A tryptophan, set among helical leucines, phenylalanines and tyrosines, marks the binding site on the target, an HTH cro/C1-type domain-containing protein. The site also takes in an acidic patch and several loop residues. The binder is a helical minibinder of 84 residues.

Target sequence: MGNQLKSLREKNGLTLKELSARLETEKNYVVSDGQLSLYENGKRSPRNEDFWNIVADFYDVPVSYLRDGEQNKFNPFSLFKQGLKNLSASIDFKDETPQEYNLDWMNEAENEYKNLGLEGTLIDLEDFYTFYAMELKEPLKDLLVNFAKSPKENQDAVLSLLKTTAQNQNN

Starting binder sequence: MLEEADEIYDEVFDLLFEAKDKGSKKLVDQLIVLLAAMEVKIAKFIYKVENSDESDDDLEEIYEEMLEYFENMRDYYEELVDEI

Modelled complex:
Amino acid sequence: MGNQLKSLREKNGLTLKELSARLETEKNYVVSDGQLSLYENGKRSPRNEDFWNIVADFYDVPVSYLRDGEQNKFNPFSLFKQGLKNLSASIDFKDETPQEYNLDWMNEAENEYKNLGLEGTLIDLEDFYTFYAMELKEPLKDLLVNFAKSPKENQDAVLSLLKTTAQNQNN
Amino acid sequence: MLEEADEIYDEVFDLLFEAKDKGSKKLVDQLIVLLAAMEVKIAKFIYKVENSDESDDDLEEIYEEMLEYFENMRDYYEELVDEI
């Protein structure tokens, strides 16, 4: 419906003046409480796109959650990232901090997912993360990518062919 | 509805601790990623139930596909963890 600026500010117990002060001191970003009021009520959009990145970092949320409003707050990236963080903390694996490795790793995997053209295919990003972590080798990786990008009818034809050839062992 | 998915999730979580106890950092990292992905899949299913006009039959098929994924990944990693 709108952005999540007001919801996040109130959830964190901050007045507009307090948020303005903290963004200046903690993020070196100058914005008045009056400007913040206009932004959170949707009456004005920030001219500087850095605003969104800075506030998202301040609240530790994805920019897409912050900008897309409450009906779009379901975000697989955010859930996956939080899950990695929670699971890593639960393990208490000494001398190991997967959070930093996972952040760089996630960025690399997401870039590869996009470069391979997998958005909107059978392979969701969280599935791709598991495949990426498994370090799939050729030709299996190439097979999965091309299958996922093919039209439904071609997918069905390939599956039918492979099932048939796999079952022809009695000849 | 989600009891079967939760049961498999817990089994994979046990595999994570077993991999940790056996000292396999690689399997620990992979199992953390899998568990996080399984959490997202459960959340996507719940969101679809609450926000989709899919029929009950279609939702059941989606759930069964998710369970098959969970079972296959549990079986795959169970063998890997047992081998170390």

All structures and outcomes here come from computation, not from experiment.

At the start, binder helix 2 lays V33, A36 and V40 around target F80, with V33 also reaching the tryptophan, W105. Binder K41 and K44 face the target's acidic D124, E126 and D127. Helix 1 rests against target L87, I91 and F93, and helix 3 meets target T130 and M134. Each trial mutates the incumbent, the best design so far, and is judged against it.

Trial 1 combines F13L with I32A and gives a predicted loss. In the incumbent, binder F13 on helix 1 and I32 on helix 2 both cover target L87, and I32 also meets L84. Shrinking both plausibly leaves these leucines less buried, but the variant cannot be placed reliably on the target, and neither mutation can be blamed alone.

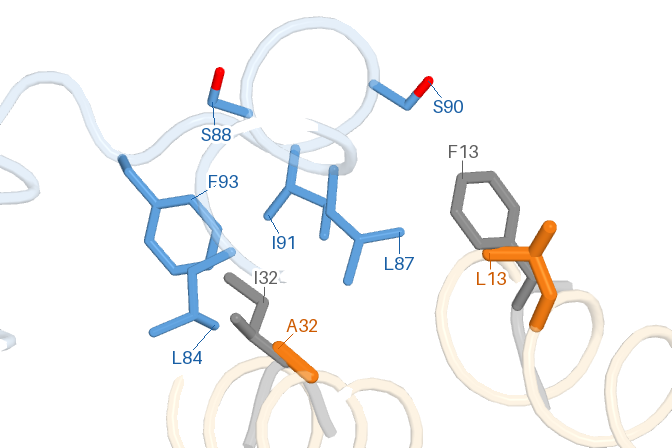
I32A and F13L near target L84, L87 and I91, with old side chains in gray, new ones in orange and target residues in blue. The close-ups each come from a single predicted structure, whose polar contacts are dashed; only those that persist from model to model count as bonds in the text.

Trial 2, L16E with E39A, produces a large predicted loss. Binder L16 lies against target I91, whereas E39 only grazes target G83 and L87. No dependable complex emerges for the variant. Putting a carboxylate at a hydrophobic contact is a likely cost, although its effect is not separated from that of E39A.

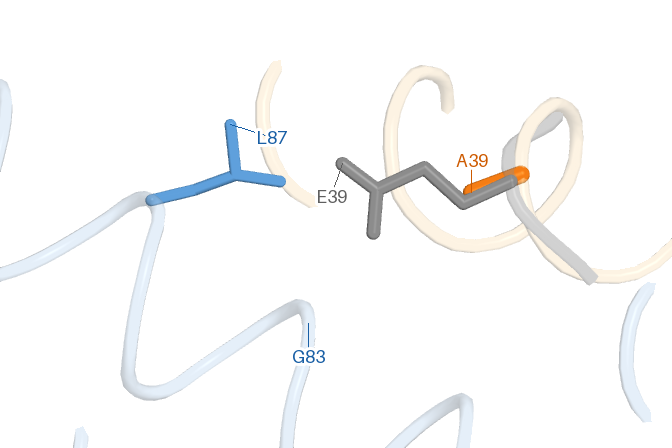
E39A beside target G83 and L87, overlaid on the earlier design's pose.

In trial 3, L16V and V40M bring a large predicted loss. Binder V40 sits among target P76, L79, F80 and E126, where the longer methionine may not fit, and valine at binder position 16 may fall short of target I91. Both explanations are inferences, since the variant's placement is uncertain.

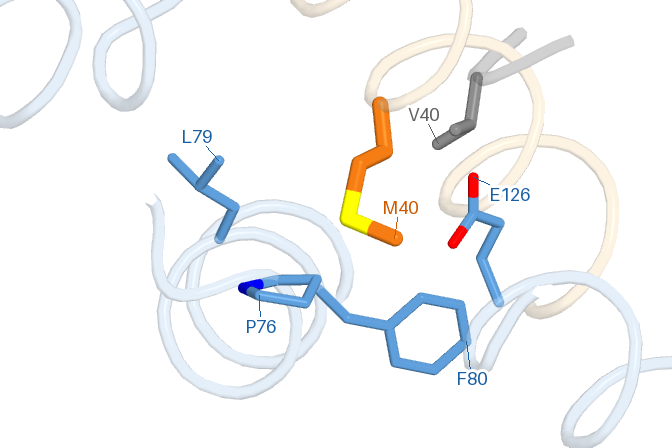
V40M among target P76, L79, F80 and E126.

Trial 4 makes the single mutation V33S, and the result is a predicted loss. Binder V33 contacts target F80, W105, Y129, T130 and A133, of which serine keeps only W105. This largely aromatic pocket appears to need the nonpolar bulk of valine, which a small hydroxyl side chain cannot supply.

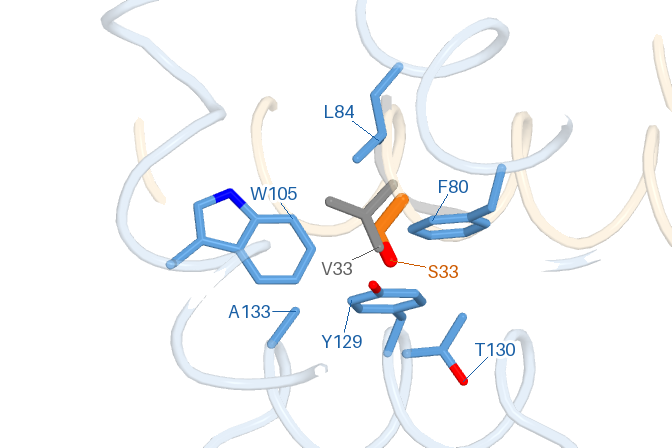
V33S with target F80, W105, Y129, T130 and A133.

Trial 5 introduces Y69R on helix 3 and yields a predicted gain. The tyrosine's hydrogen bond to target T130 gives way to an arginine salt bridge with D127 and a hydrogen bond to the L122 backbone. Binder K41 also acquires salt bridges to target D124 and E126, while K20 loses its hydrogen bond to the target I91 backbone. A long, positive side chain probably complements the acidic patch better than tyrosine does. Y69R is carried forward.

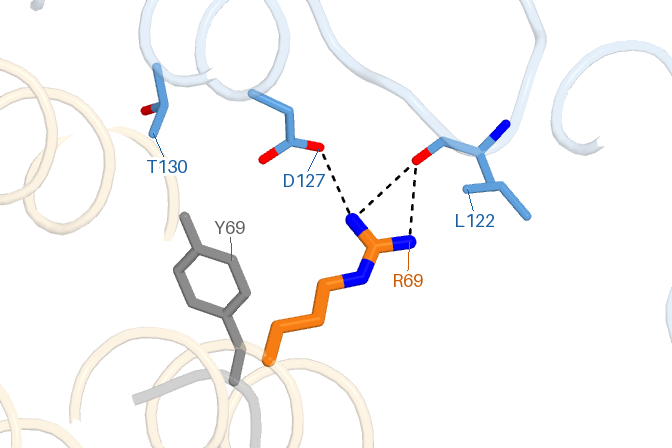
Y69R with target L122, D127 and T130.

Trial 6 applies F13H, L35D, A36P and E39P, with a large predicted loss. Binder F13 and L35 lean on target L87, and A36 fits closely against target F80, G83 and L84. The variant has no well-defined bound arrangement. Prolines interrupt helical hydrogen bonding and may distort helix 2, while histidine and aspartate bring polarity to a hydrophobic surface.

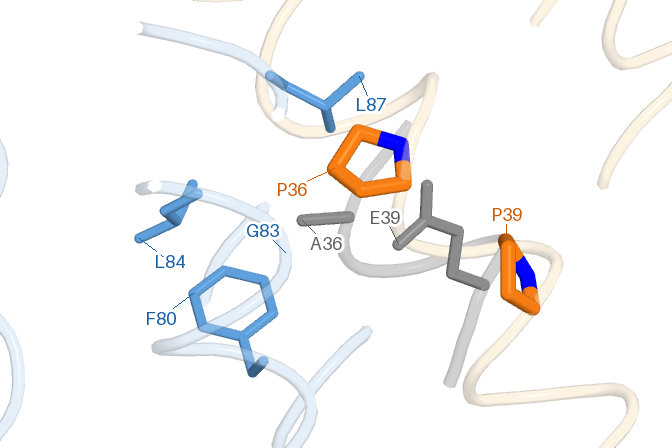
A36P and E39P near target F80, G83, L84 and L87, overlaid on the earlier pose.

Trial 7 pairs L35V with A43W, for a predicted loss. The partners stay the same: binder position 35 still touches target L87, and position 43 still touches target F74. The bulky tryptophan thus finds no new partner, but the contacts do not explain the loss.

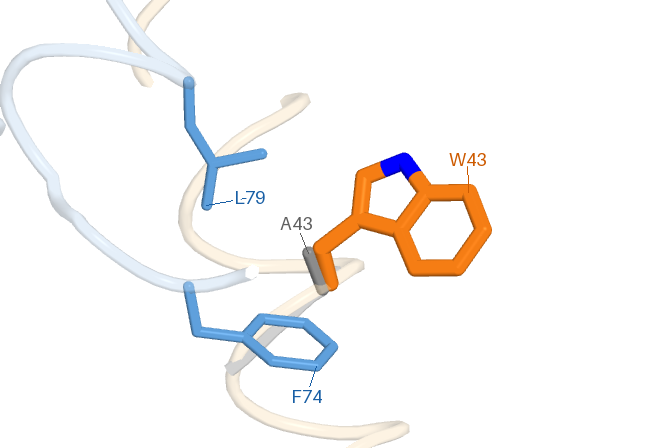
A43W beside target F74 and L79.

With A37V and K44E, trial 8 shows a large predicted loss. Binder A37 lies against target E126, and K44 forms salt bridges with D124 and E126 while resting on target F74 and P76. The variant's contacts cannot be established, but glutamate would be expected to repel the acidic patch, and valine may add crowding.

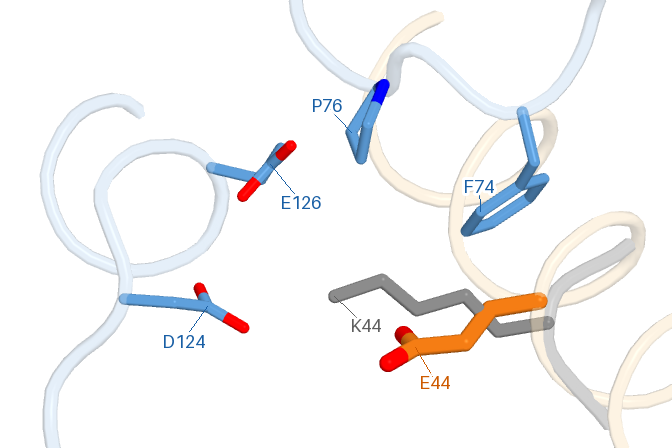
K44E with target F74, P76, D124 and E126.

Trial 9, F17M with K25V, gives a predicted loss. Binder F17 presses on target I91, which methionine scarcely reaches. Binder K25, which in this incumbent only skims target F93 and the stretch from E96 to Q99, becomes a valine that settles against F93. The new contact may not make up for the weakened one, though the two effects are not separated.

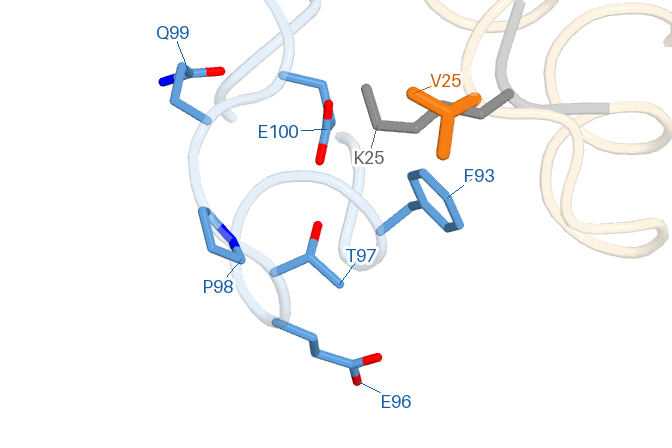
K25V near target F93 and residues E96 to E100.

Trial 10 combines V28A, D29F, I32A and L35G on helix 2 and produces a predicted gain. Binder D29 makes backbone-mediated hydrogen bonds with target Q99 and Y101; F29 instead nestles against L84, Y101 and W105. Binder position 28 moves from target F93 and P98 to I91, position 32 keeps L87 but trades L84 and P98 for S88, and G35 hardly reaches L87.

Nearby contacts rearrange too. Binder L16 shifts from target I91 to L87, F17 leaves I91, K20 meets S90, and K25 meets I91. Burying an aromatic ring beside target W105 is a plausible source of the gain, with smaller neighbors perhaps making room, but no mutation is isolated. I32A also figures in the loss in trial 1, so its value may depend on its company. All four mutations enter the incumbent.

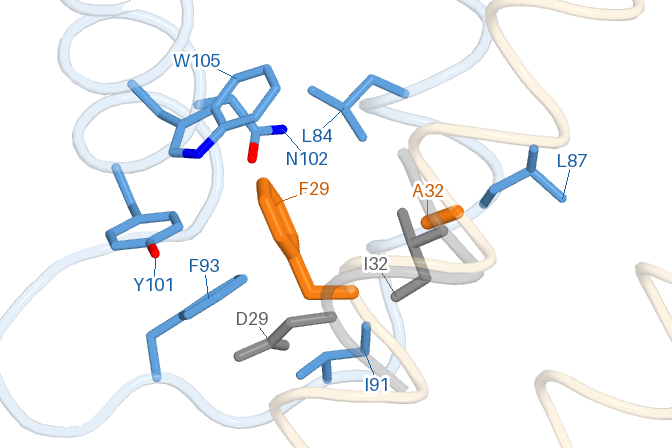
D29F and I32A with target L84, L87, Y101 and W105.

In trial 11, E39H, V40F, K41R and K44P lead to a large predicted loss. Binder E39 is marginal to the interface, but V40 fills the space beside target L79 and F80, and K41 and K44 pair with the acidic patch. No trustworthy placement is found. Phenylalanine may overfill that space, and proline both removes a charge and is likely to disturb the helix.

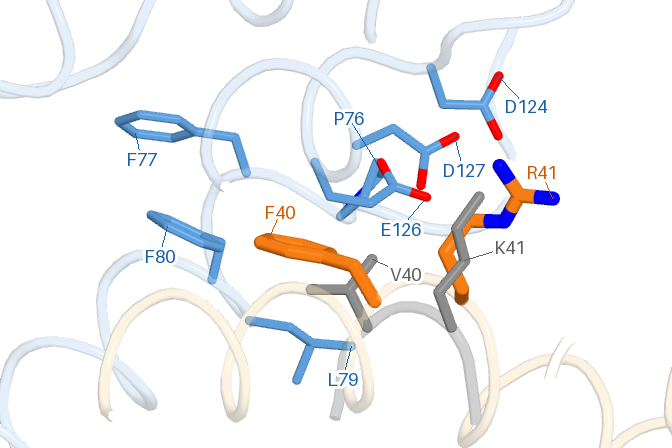
V40F and K41R near target L79, F80, D124, E126 and D127, overlaid on the earlier pose.

Trial 12 makes K25Y, F29L, A43I and K44E, and the predicted loss is large. In the incumbent, K25 engages target I91 and D92, F29 lies against target W105, and A43 meets target F74. The new contacts are unresolved. Charge reversal at binder position 44 is a suspect shared with trial 8, and losing the F29 ring may add to the cost.

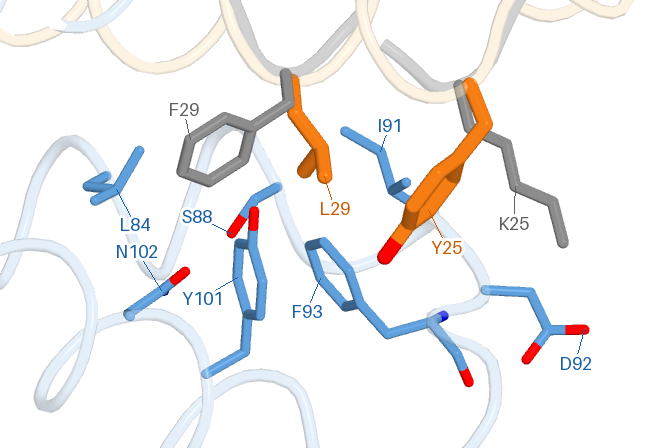
F29L and K25Y near target L84, I91, D92 and Y101, overlaid on the earlier pose.

Trial 13, comprising L16Y, K20R, Q30I and V40W, also gives a large predicted loss. Binder L16, K20 and Q30 touch target L87, S90 and A133 respectively, with Q30 hydrogen bonding to the A133 backbone. The variant cannot be positioned with confidence. Isoleucine has no side-chain hydrogen-bonding group, and tryptophan is probably too large for the space that V40 occupies, in line with trials 3 and 11.

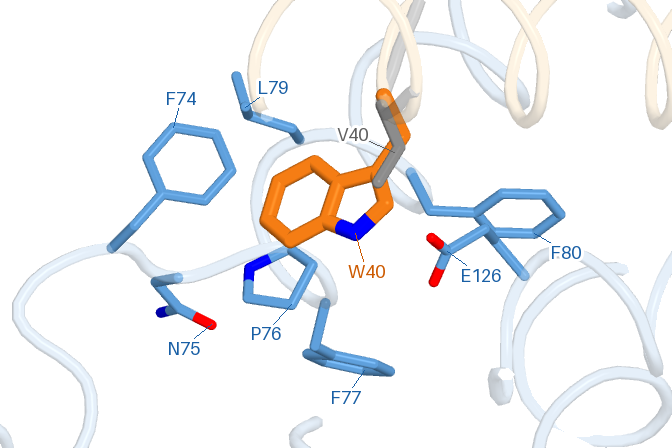
V40W among target P76, L79, F80 and E126, overlaid on the earlier pose.

Trial 14 pairs L31I with L34F and returns a predicted gain. Binder L34 only brushes target T130, whereas F34 rests against it; position 31 has no persistent target contact before or after. The ring's longer reach is the likelier explanation, although an indirect effect of L31I remains possible. The gain comes despite lost packing between binder A32 and target S88, V33 and T130, and K44 and E126. Both mutations are kept.

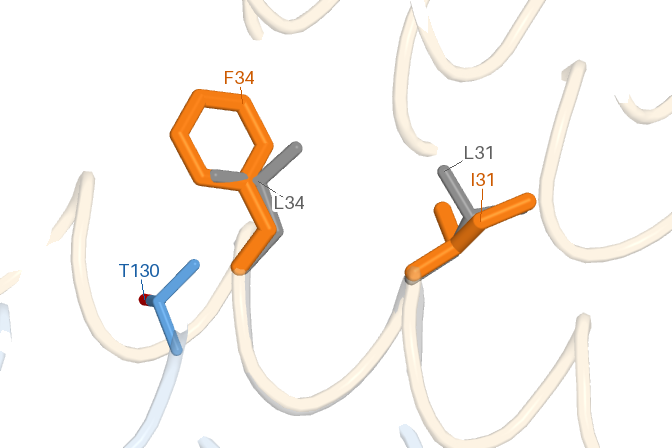
L34F and L31I with target T130.

Trial 15 tests K25V alone and shows a large predicted loss. Binder K25 now lies along target I91 and D92, with a hydrogen bond to the D92 backbone and a salt bridge to its side chain. A valine side chain can form neither, and the variant has no reliable bound position. The milder loss in trial 9, where K25 is only loosely engaged, suggests that the lysine matters more once it pairs with this loop.

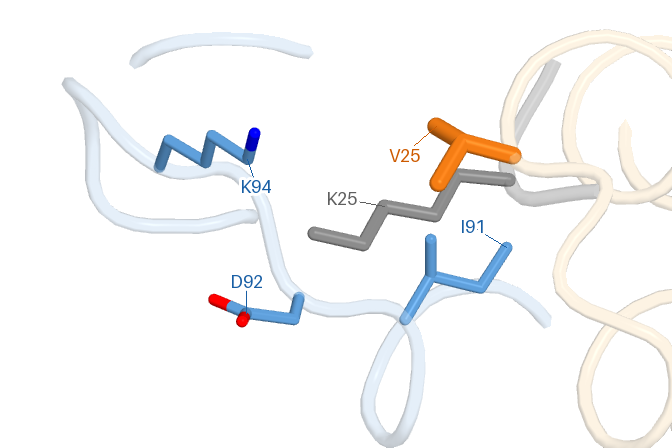
K25V near target I91, D92 and K94, overlaid on the earlier pose.

In trial 16, A36V, K41P, A43I and Y76D result in a large predicted loss. Binder A36 sits against target F80, G83 and L84, K41 bridges to the acidic patch, A43 touches target F74, and binder Y76 covers target M134. With the variant's placement in doubt, crowding at position 36, a proline within helix 2 and a charge beside the methionine are all possible causes.

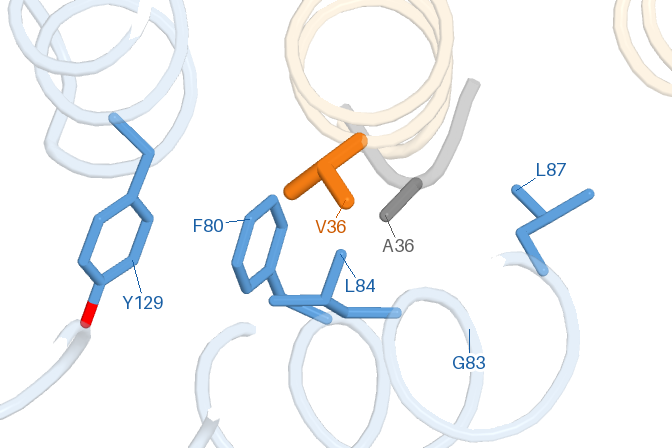
A36V near target F80, G83 and L84, overlaid on the earlier pose.

Trial 17, the single mutation K44A, gives a predicted loss. Alanine retains the contact with target F74 but gives up target P76 and the salt bridges to D124 and E126. This isolates a contribution from the lysine, probably through both charge and reach. The larger losses with glutamate or proline here fit that reading, though those variants carry other mutations.

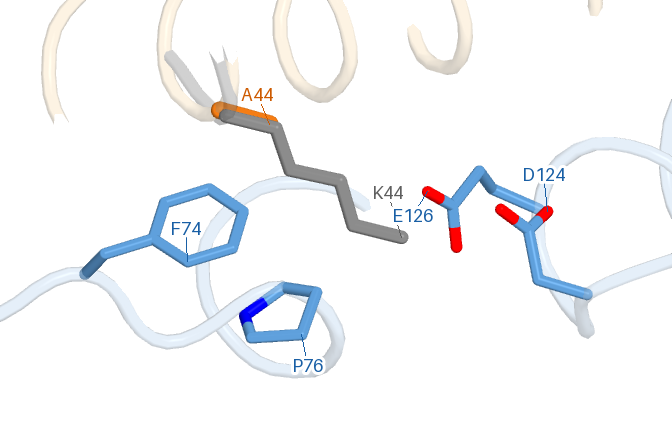
K44A with target F74, P76, D124 and E126.

Trial 18 combines K20F, F29I, A32V and K41R, for a large predicted loss. Binder F29 contacts target L84, F93, Y101 and W105, while K20 touches S90, A32 touches L87, and K41 pairs with the acidic patch. No credible complex is obtained. Arginine preserves the charge, so replacing the flat ring with a branched isoleucine is a likelier cause, but the four mutations cannot be disentangled.

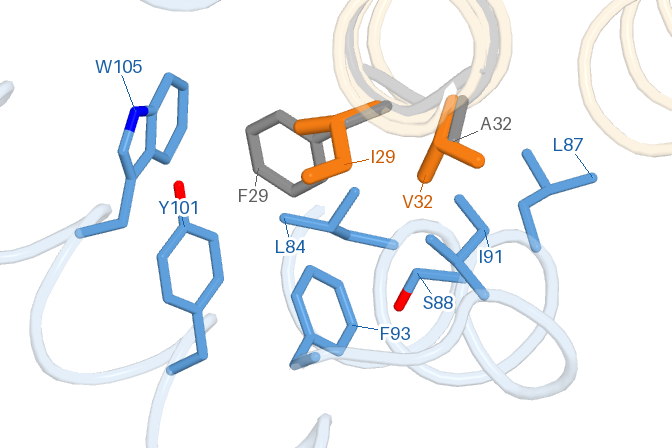
F29I and A32V near target L84, L87, F93, Y101 and W105, overlaid on the earlier pose.

The best design overall is the incumbent from trial 14, carrying V28A, D29F, L31I, I32A, L34F, L35G and Y69R. It represents a large predicted gain over the start, and its interface is modelled with confidence.

Final binder sequence: MLEEADEIYDEVFDLLFEAKDKGSKKLAFQIAVFGAAMEVKIAKFIYKVENSDESDDDLEEIYEEMLERFENMRDYYEELVDEI

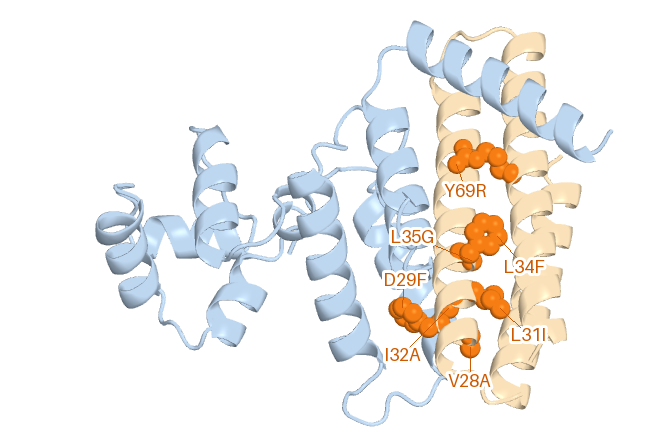
The final complex, with the target in pale blue, the binder in pale orange and side chains that differ from the start as orange spheres.

The predictions favor a binder whose helix 2 carries the interface with hydrophobic side chains matched in size to the surface: valine at 33 against target F80 and W105, alanine at 36 against G83, and valine at 40 beside L79. They also favor aromatic rings at binder positions 29, beside target Y101 and W105, and 34, over T130, in a design with small residues at 28, 32 and 35. Of these preferences, only that at 33 rests on a single mutation; the rest are inferred from combinations.

Around this core, the predictions favor positive charge. Binder K41, K44 and R69 face target D124, E126 and D127, and binder K25 pairs with target D92, with single mutations supporting positions 25, 44 and 69. On the evidence of combined mutations, they disfavor larger side chains at binder positions 36, 40 and 43, aliphatic replacements for F29, acidic residues facing the acidic patch or hydrophobic contacts, and prolines within helix 2.